Side-chain replacements in a nanobody modelled against NrdH-redoxin

A tyrosine on a helix of NrdH-redoxin, a small bacterial redox protein, lies at the heart of the site examined here. Charged residues precede it along the helix, and largely hydrophobic strands lie beside it. The binder is a 120-residue nanobody. All structures and outcomes below are computational predictions, and none has been tested experimentally.

Target sequence: MSPPQNVKKPLLSAGNWANQPPAHRVTLLTKDGCHLCEDARAVVTAACRDTGSEFTEVDITTDSALLRDYANYIPVVFVDGAPWDQLRIDEQRLRNMLG

Starting binder sequence: QVQLQESGGGLVQAGGSLRLSCAASGSISSFFSVDWDRQAPGKQRELVATINAFGGTNYADSVKGRFTISRDNAKNTVYLQMNSLKPEDTAVYYCNAIRISPGGERTDYWGQGTQVTVSS

The predicted pose of the binder on its target:
Amino acid sequence: MSPPQNVKKPLLSAGNWANQPPAHRVTLLTKDGCHLCEDARAVVTAACRDTGSEFTEVDITTDSALLRDYANYIPVVFVDGAPWDQLRIDEQRLRNMLG
Amino acid sequence: QVQLQESGGGLVQAGGSLRLSCAASGSISSFFSVDWDRQAPGKQRELVATINAFGGTNYADSVKGRFTISRDNAKNTVYLQMNSLKPEDTAVYYCNAIRISPGGERTDYWGQGTQVTVSS
């Protein structure tokens, strides 16, 4: 398991040792030229950084099934493999889910 | 490892109905897409219907209004309700599912197919 990315660590912690797993793993489906996707990327980046989660962005144009099935839904957020939300991604709701 | 098993195929007269099932050996809630495809002898395989993780559906023009795809996450099963069947619907029907890992890797799951034969 890779070290967590964008994790805010406390300056003092009992048992602070080398690696901690990410709190959650987020998958963000997007495509180029998608204005809502730019907003979602910023939200997901900040929320993951602040909660000790990681995310991966998947460009749906690289997969014909994803493009077919998600073109009208992007940006789409999955959390830990489960569908979570689409289109306008609310930062506070996401932080609450990941926190 | 999740496995998919189709059932519900058979012989039916034109105008009749069948419901196909695609039962998974594990949870389907994390499937990003589930498709029904079909292939008739001597023809290219074609997409019939698809359902995404949010319940959004798409259909081939040839089946719109006659076929309905649905999912039941509690039963780990995806259905294809086929009404007003025509001889042109005769084919082997396959289900296929896609999962994307949190790391972005695609995994495909395949059924073995079920025969649907529509007599005139």

Numbering is sequential along each chain and follows no antibody scheme. At the start, the binder's CDR1 and CDR2 loops gather around the tyrosine, target Y70, while CDR3 reaches target R25, D63 and L66. Each round makes replacements in the running best and is compared with it.

Round 1 makes S30I in CDR1, where the serine grazes target G81. The replacement is expected to enhance affinity, and I30 is carried forward. Isoleucine brushes target G81 and P83, and the pose shifts: binder F32 and S33 now pack against target Y70, while binder D35 loses its salt bridge to target R68. With so little direct contact, the benefit may come from the repositioning.

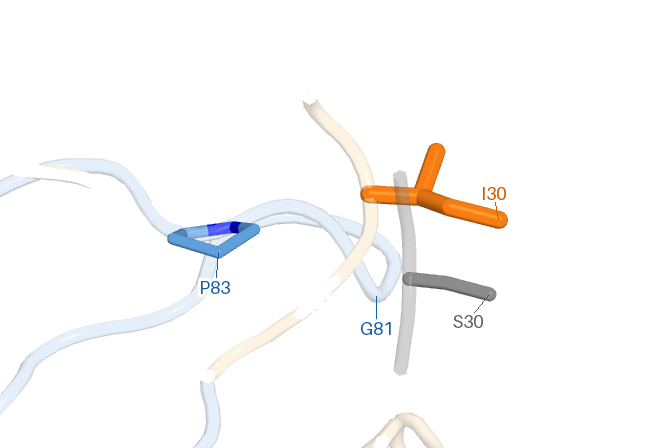
S30I beside target G81 and P83, with the old side chain gray, the new one orange and target residues blue, as in every close-up. Throughout, dashed lines are the polar contacts of just the one model drawn; some don't hold up in repeat predictions, and the text doesn't count them.

Round 2 combines the reversion I30S with S101T in CDR3. I30 lightly touches target G81 and P83, and S101 target T27. A large reduction in affinity is expected, so the running best stands. S30 rests on target G81, T101 makes no steady contact, and several starting interactions return. Losing the isoleucine probably explains part of the drop, though threonine may add to it.

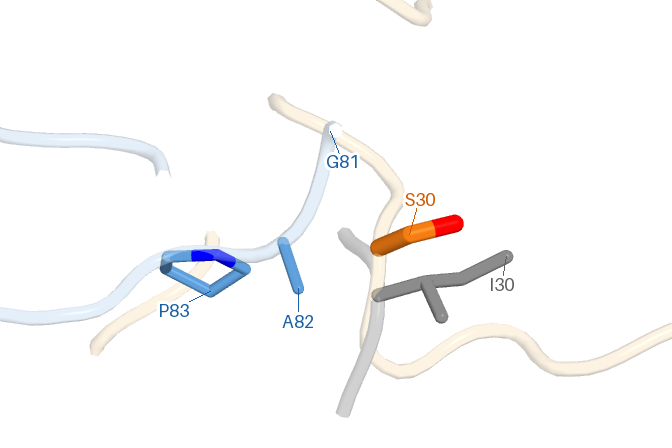
I30S near target G81, A82 and P83.

Round 3 pairs F32N in CDR1 with T57R in CDR2. F32 covers target L29, L66, Y70, V76 and F78, and the backbone of T57 hydrogen-bonds to target Y73. The pair is expected to reduce affinity sharply and is dropped. No reliable pose emerges. A polar amide is probably ill suited to this hydrophobic patch, but the arginine could also be responsible.

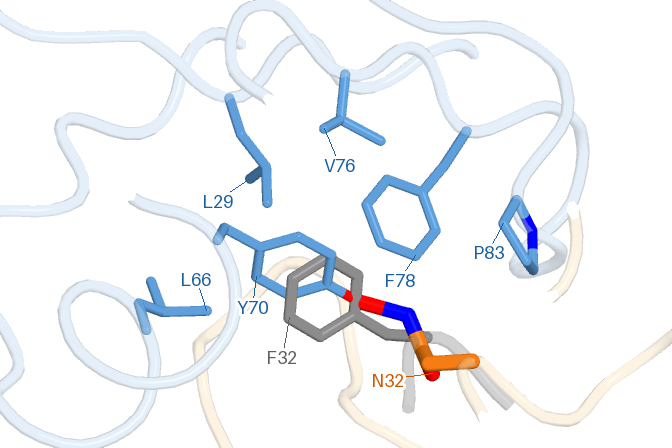
F32N among target L29, L66, Y70, V76, F78 and P83.

Round 4 tests G56Q in CDR2, where the glycine just reaches target Y73. Affinity is expected to stay about the same, and the glycine is retained. Glutamine lies against target Y73 and hydrogen-bonds to target Q86. Losses elsewhere, including the bond from binder T57 to target Y73, may cancel these gains.

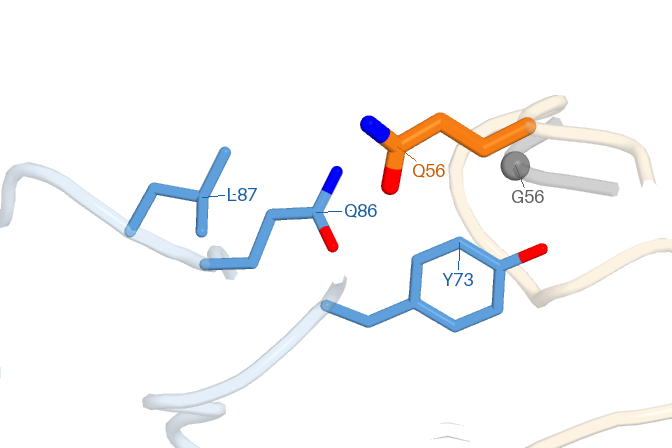
G56Q with target Y73, Q86 and L87.

Round 5 introduces S33Y in CDR1, where the serine packs against target Y70 and hydrogen-bonds to it. This is expected to reduce affinity greatly and is set aside. The tyrosine only skims target D69 and Y73, and a shift in pose pulls binder F32 off target L29 and F78. The ring is probably too bulky for this position.

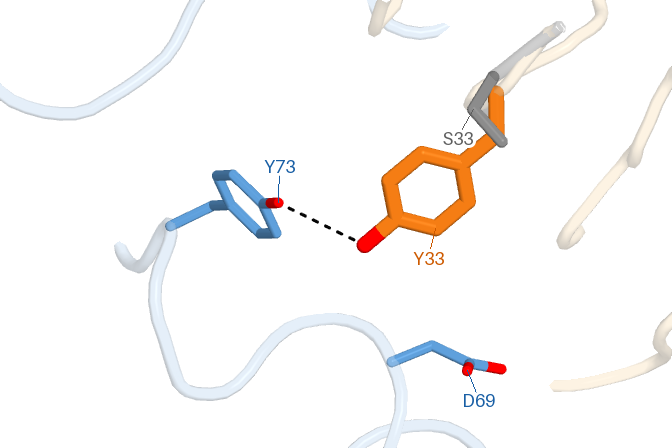
S33Y near target D69 and Y73, with the old binder laid onto the new pose.

Round 6 makes F32L, at the phenylalanine spanning the target's hydrophobic patch. Reduced affinity is expected, and F32 stays. Leucine keeps target L66, Y70 and F78 and adds a backbone hydrogen bond to Y70, but leaves L29 and V76, while binder S33 loses its hold on Y70. In this background, the new interactions apparently do not repay the lost packing.

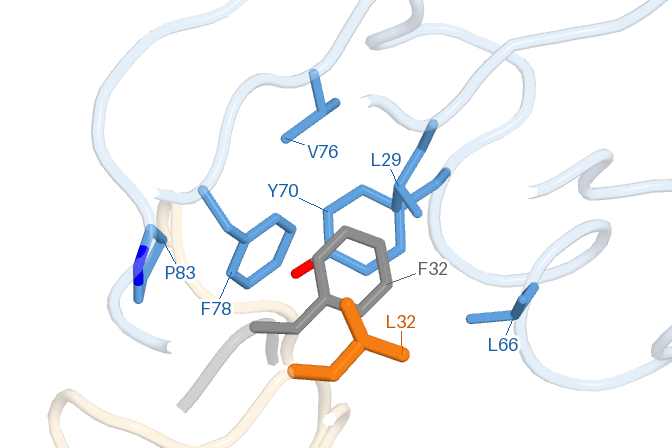
F32L facing target L29, L66, Y70, V76, F78 and P83.

Round 7 joins N58A in CDR2 to S101Q in CDR3. N58 hydrogen-bonds to the backbone of target D69, and S101 grazes target T27. Together they are expected to reduce affinity substantially, and neither is kept. The model cannot place this variant with confidence. Alanine cannot make the asparagine's bond and glutamine may crowd CDR3, but the two effects cannot be separated.

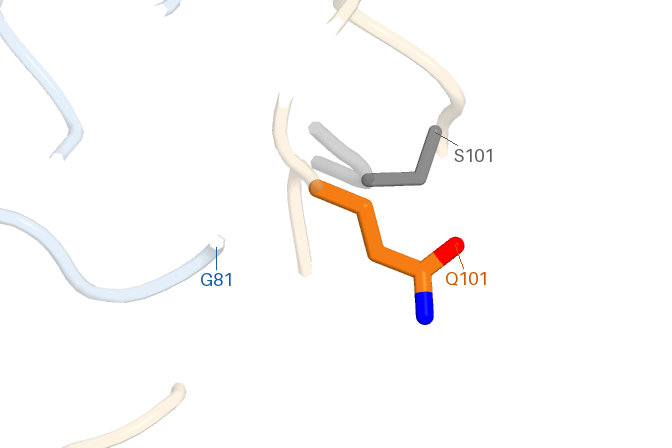
S101Q near target G81, with the variant laid onto the earlier pose.

Round 8 brings S29M in CDR1 and P102A in CDR3. S29 brushes target P83, while P102 rests on target R25 and G81 and bonds through its backbone to target T27. The expected reduction in affinity is large, leaving the running best unchanged. Methionine only grazes target A82 and P83; alanine keeps R25 and T27 but loses G81. Proline's rigidity may help shape the loop, although methionine could share the blame.

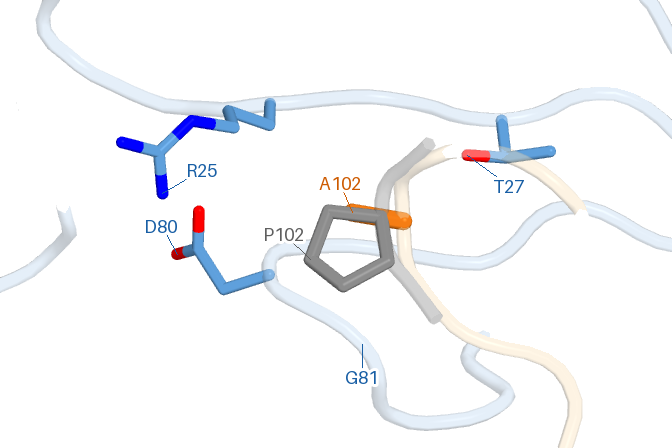
P102A beside target R25, T27, D80 and G81.

Round 9 makes F54Y in CDR2, where the ring sits against target V76, P83, W84, D85 and Q86. The added hydroxyl is expected to reduce affinity steeply, and F54 remains. Tyrosine hydrogen-bonds to the backbone of target V77, W84 and D85, but the pose shifts and binder S33 and D35 lose their bonds to target Y70. Burying a hydroxyl and rearranging the interface may cost more than the new bonds return.

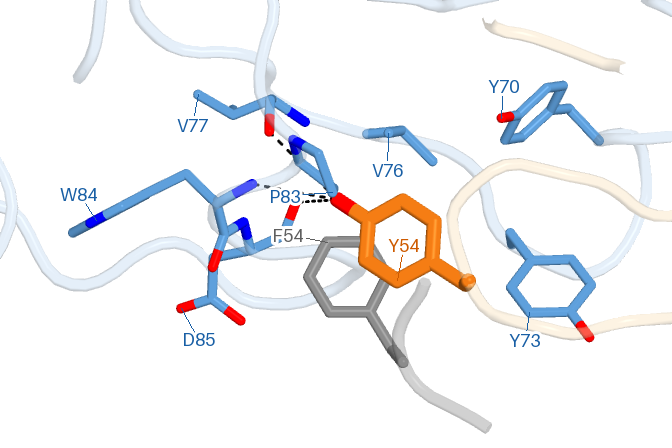
F54Y among target Y70, Y73, V76, V77, P83, W84 and D85.

Round 10 places G103D and G104L in CDR3. G103 lies lightly against target R25, T27 and T56, and G104 against target T27 and V58. Affinity is expected to fall greatly, so both glycines stay. The pose becomes uncertain. This turn may need glycine's backbone freedom or lack room for side chains.

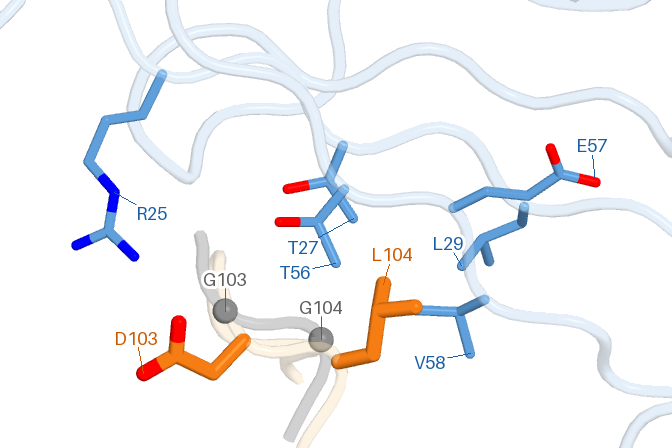
G103D and G104L near target R25, T27, L29, T56, E57 and V58, with the variant laid onto the earlier pose.

Round 11 combines F32V with N52L in CDR2. F32 covers the target's hydrophobic patch, and N52 hydrogen-bonds to target Q86. The combination is expected to enhance affinity and becomes the running best. V32 contacts target L66, Y70 and F78, L52 packs against target D69, Y70 and Y73, and the backbones of binder V32 and A53 both bond to Y70. Valine has the same partners as leucine in round 6, hinting that L52 compensates by covering the tyrosines, but neither replacement is tested alone.

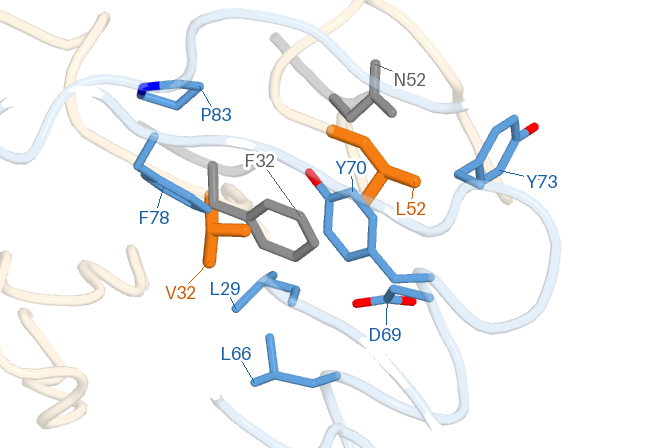
F32V and N52L with target L29, L66, D69, Y70, Y73, F78 and P83.

Round 12 pairs F54L with G103P. F54 lies along target P83 through Q86, and G103 grazes target R25 and T56. A severe reduction in affinity is expected, and the pair is discarded. No dependable pose is found. Leucine lacks the ring's flat surface and proline restricts the turn, so either might be the cause.

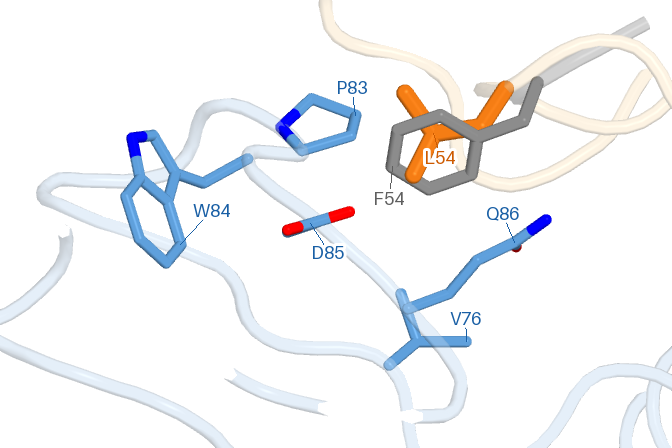
F54L against target V76, P83, W84, D85 and Q86.

Round 13 tries S29I and L52Y. S29 just touches target P83, and L52 rests on target D69, Y70 and Y73. These are expected to reduce affinity greatly and are not retained. The variant has no well-defined pose. Another aromatic ring may not fit beside the target's tyrosines, though the isoleucine may also disturb CDR1.

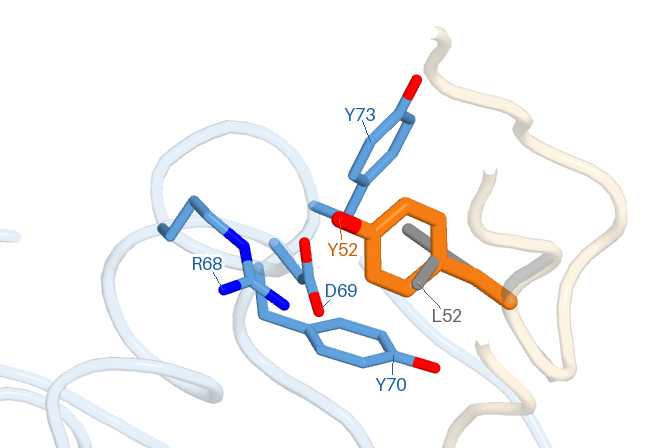
L52Y near target R68, D69, Y70 and Y73, with the variant laid onto the earlier pose.

Round 14 makes S29V and, in CDR2, T50R. S29 skims target P83, and T50 skims target R68 and D69. Much lower affinity is expected, and the running best holds. The model settles on no clear pose. Arginine could pair with target D69, but may instead be crowded or repelled by R68; the valine's share is unknown.

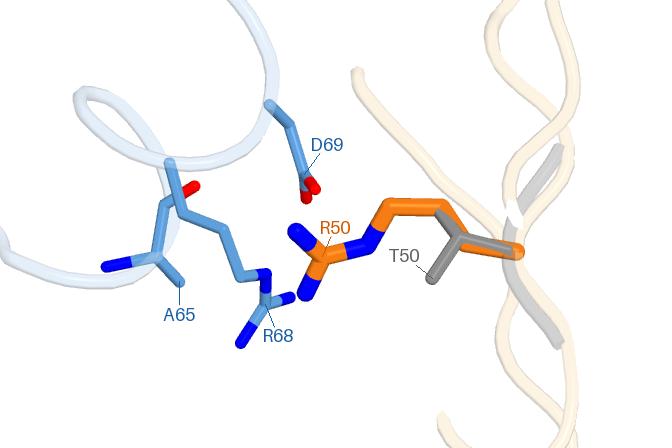
T50R near target A65, R68 and D69, with the variant laid onto the earlier pose.

Round 15 tests S33Y in the current background, where the serine only brushes target D69. The replacement is expected to reduce affinity sharply, and serine stays. Y33 finds target A65, but binder V32 loses target L66. As in round 5, the ring seems to dislodge its neighbour from the hydrophobic patch.

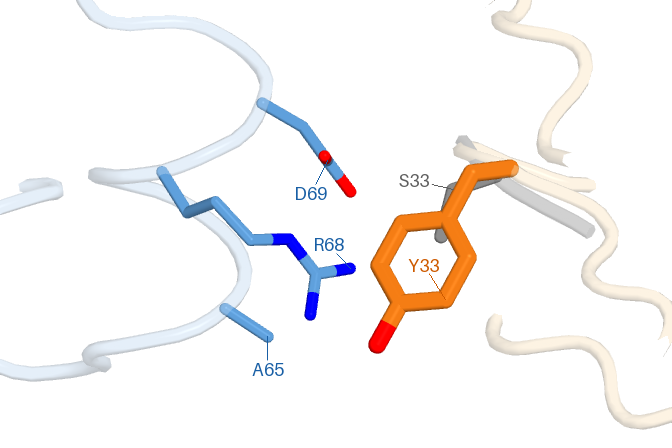
S33Y beside target A65, R68 and D69.

Round 16 combines G104I and R106N in CDR3. G104 grazes target T27, T56 and V58, while R106 lies against target D63 and forms a salt bridge with it. The expected loss of affinity is large, and neither replacement is adopted. The binder cannot be reliably positioned. Asparagine lacks the charge for the bridge, and isoleucine may strain the turn.

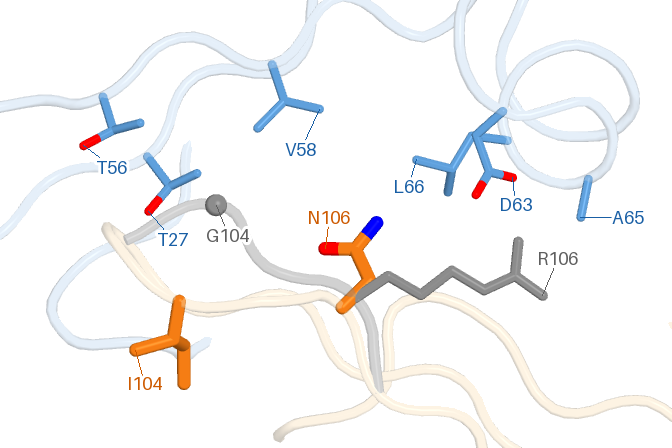
R106N and G104I near target T27, T56, V58, D63, A65 and L66, with the variant laid onto the earlier pose.

Round 17 couples G56Q with I98G in CDR3. G56 lightly touches target Y73, and I98 target A65. Enhanced affinity is expected, and both are carried forward. Q56 again packs against target Y73 and bonds to Q86; G98 has no steady contact, but binder I100 gains packing on target L66. Glutamine alone was neutral in round 4, so a more pliable CDR3 may contribute, although the background has also changed.

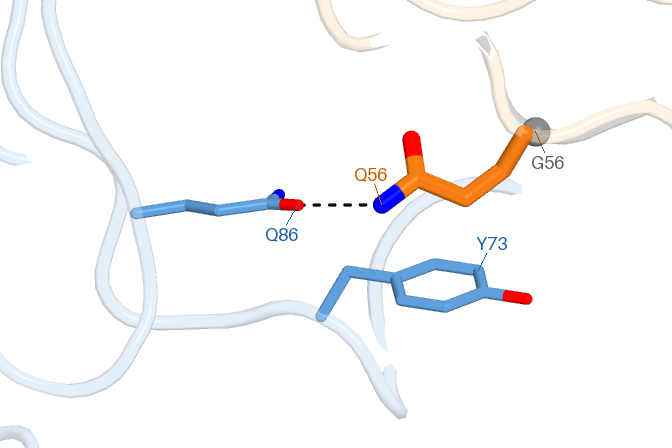
G56Q with target Y73 and Q86.

Round 18 makes V32G and Q56H. V32 packs against target L66, Y70 and F78 and bonds to Y70 through its backbone, while Q56 engages target Y73 and Q86. The pair is expected to reduce affinity greatly and is dropped. Histidine preserves the glutamine's contacts, whereas G32 keeps only the backbone bond, and binder A53 loses its bond to target Y70. The uncovered hydrophobic patch is the likelier cause, though it is not isolated.

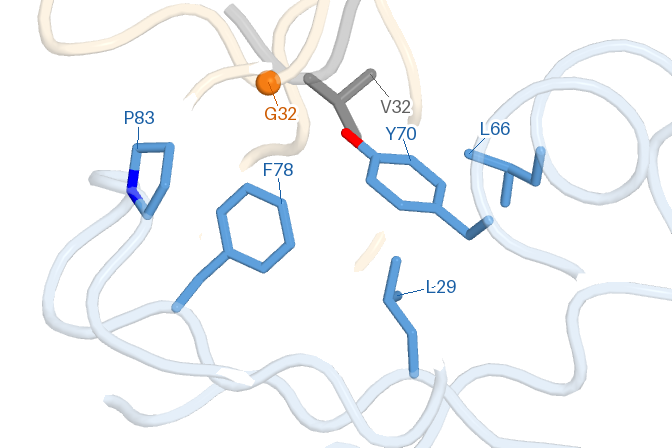
V32G facing target L29, L66, Y70, F78 and P83.

The best design overall comes from round 17 and carries S30I, F32V, N52L, G56Q and I98G. Its interface is modelled with confidence, and its predicted affinity is far above that of the start.

Final binder sequence: QVQLQESGGGLVQAGGSLRLSCAASGSISIFVSVDWDRQAPGKQRELVATILAFGQTNYADSVKGRFTISRDNAKNTVYLQMNSLKPEDTAVYYCNAGRISPGGERTDYWGQGTQVTVSS

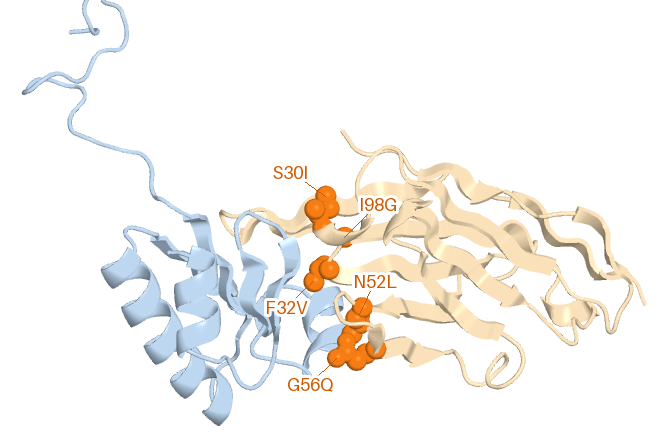
The final complex, with the target pale blue, the binder pale orange and side chains that differ from the start as orange spheres.

The predictions favor a binder that surrounds target Y70 with hydrophobic side chains and backbone hydrogen bonds. Binder position 32 needs a nonpolar side chain over target L66 and F78; valine serves when leucine at 52 covers target Y70 and Y73. Binder position 54 favors phenylalanine against target V76 and P83 through Q86. Isoleucine helps at binder position 30, and glutamine at 56, accompanied by glycine at 98, links target Y73 and Q86. At the edges, binder I100 meets target L66 and F78, binder P102 rests on target R25, and binder D35 and R106 form salt bridges with target R68 and D63, respectively.

The clearest things to avoid in the binder are tyrosine at 33 or 54 and shrinking 32 to leucine on its own. Larger residues at 29, 101, 103 and 104, arginine at 50, tyrosine at 52, and loss of P102 or R106 are also disfavored, though only on evidence from paired replacements. Added hydrogen bonds alone are no guarantee of higher predicted affinity.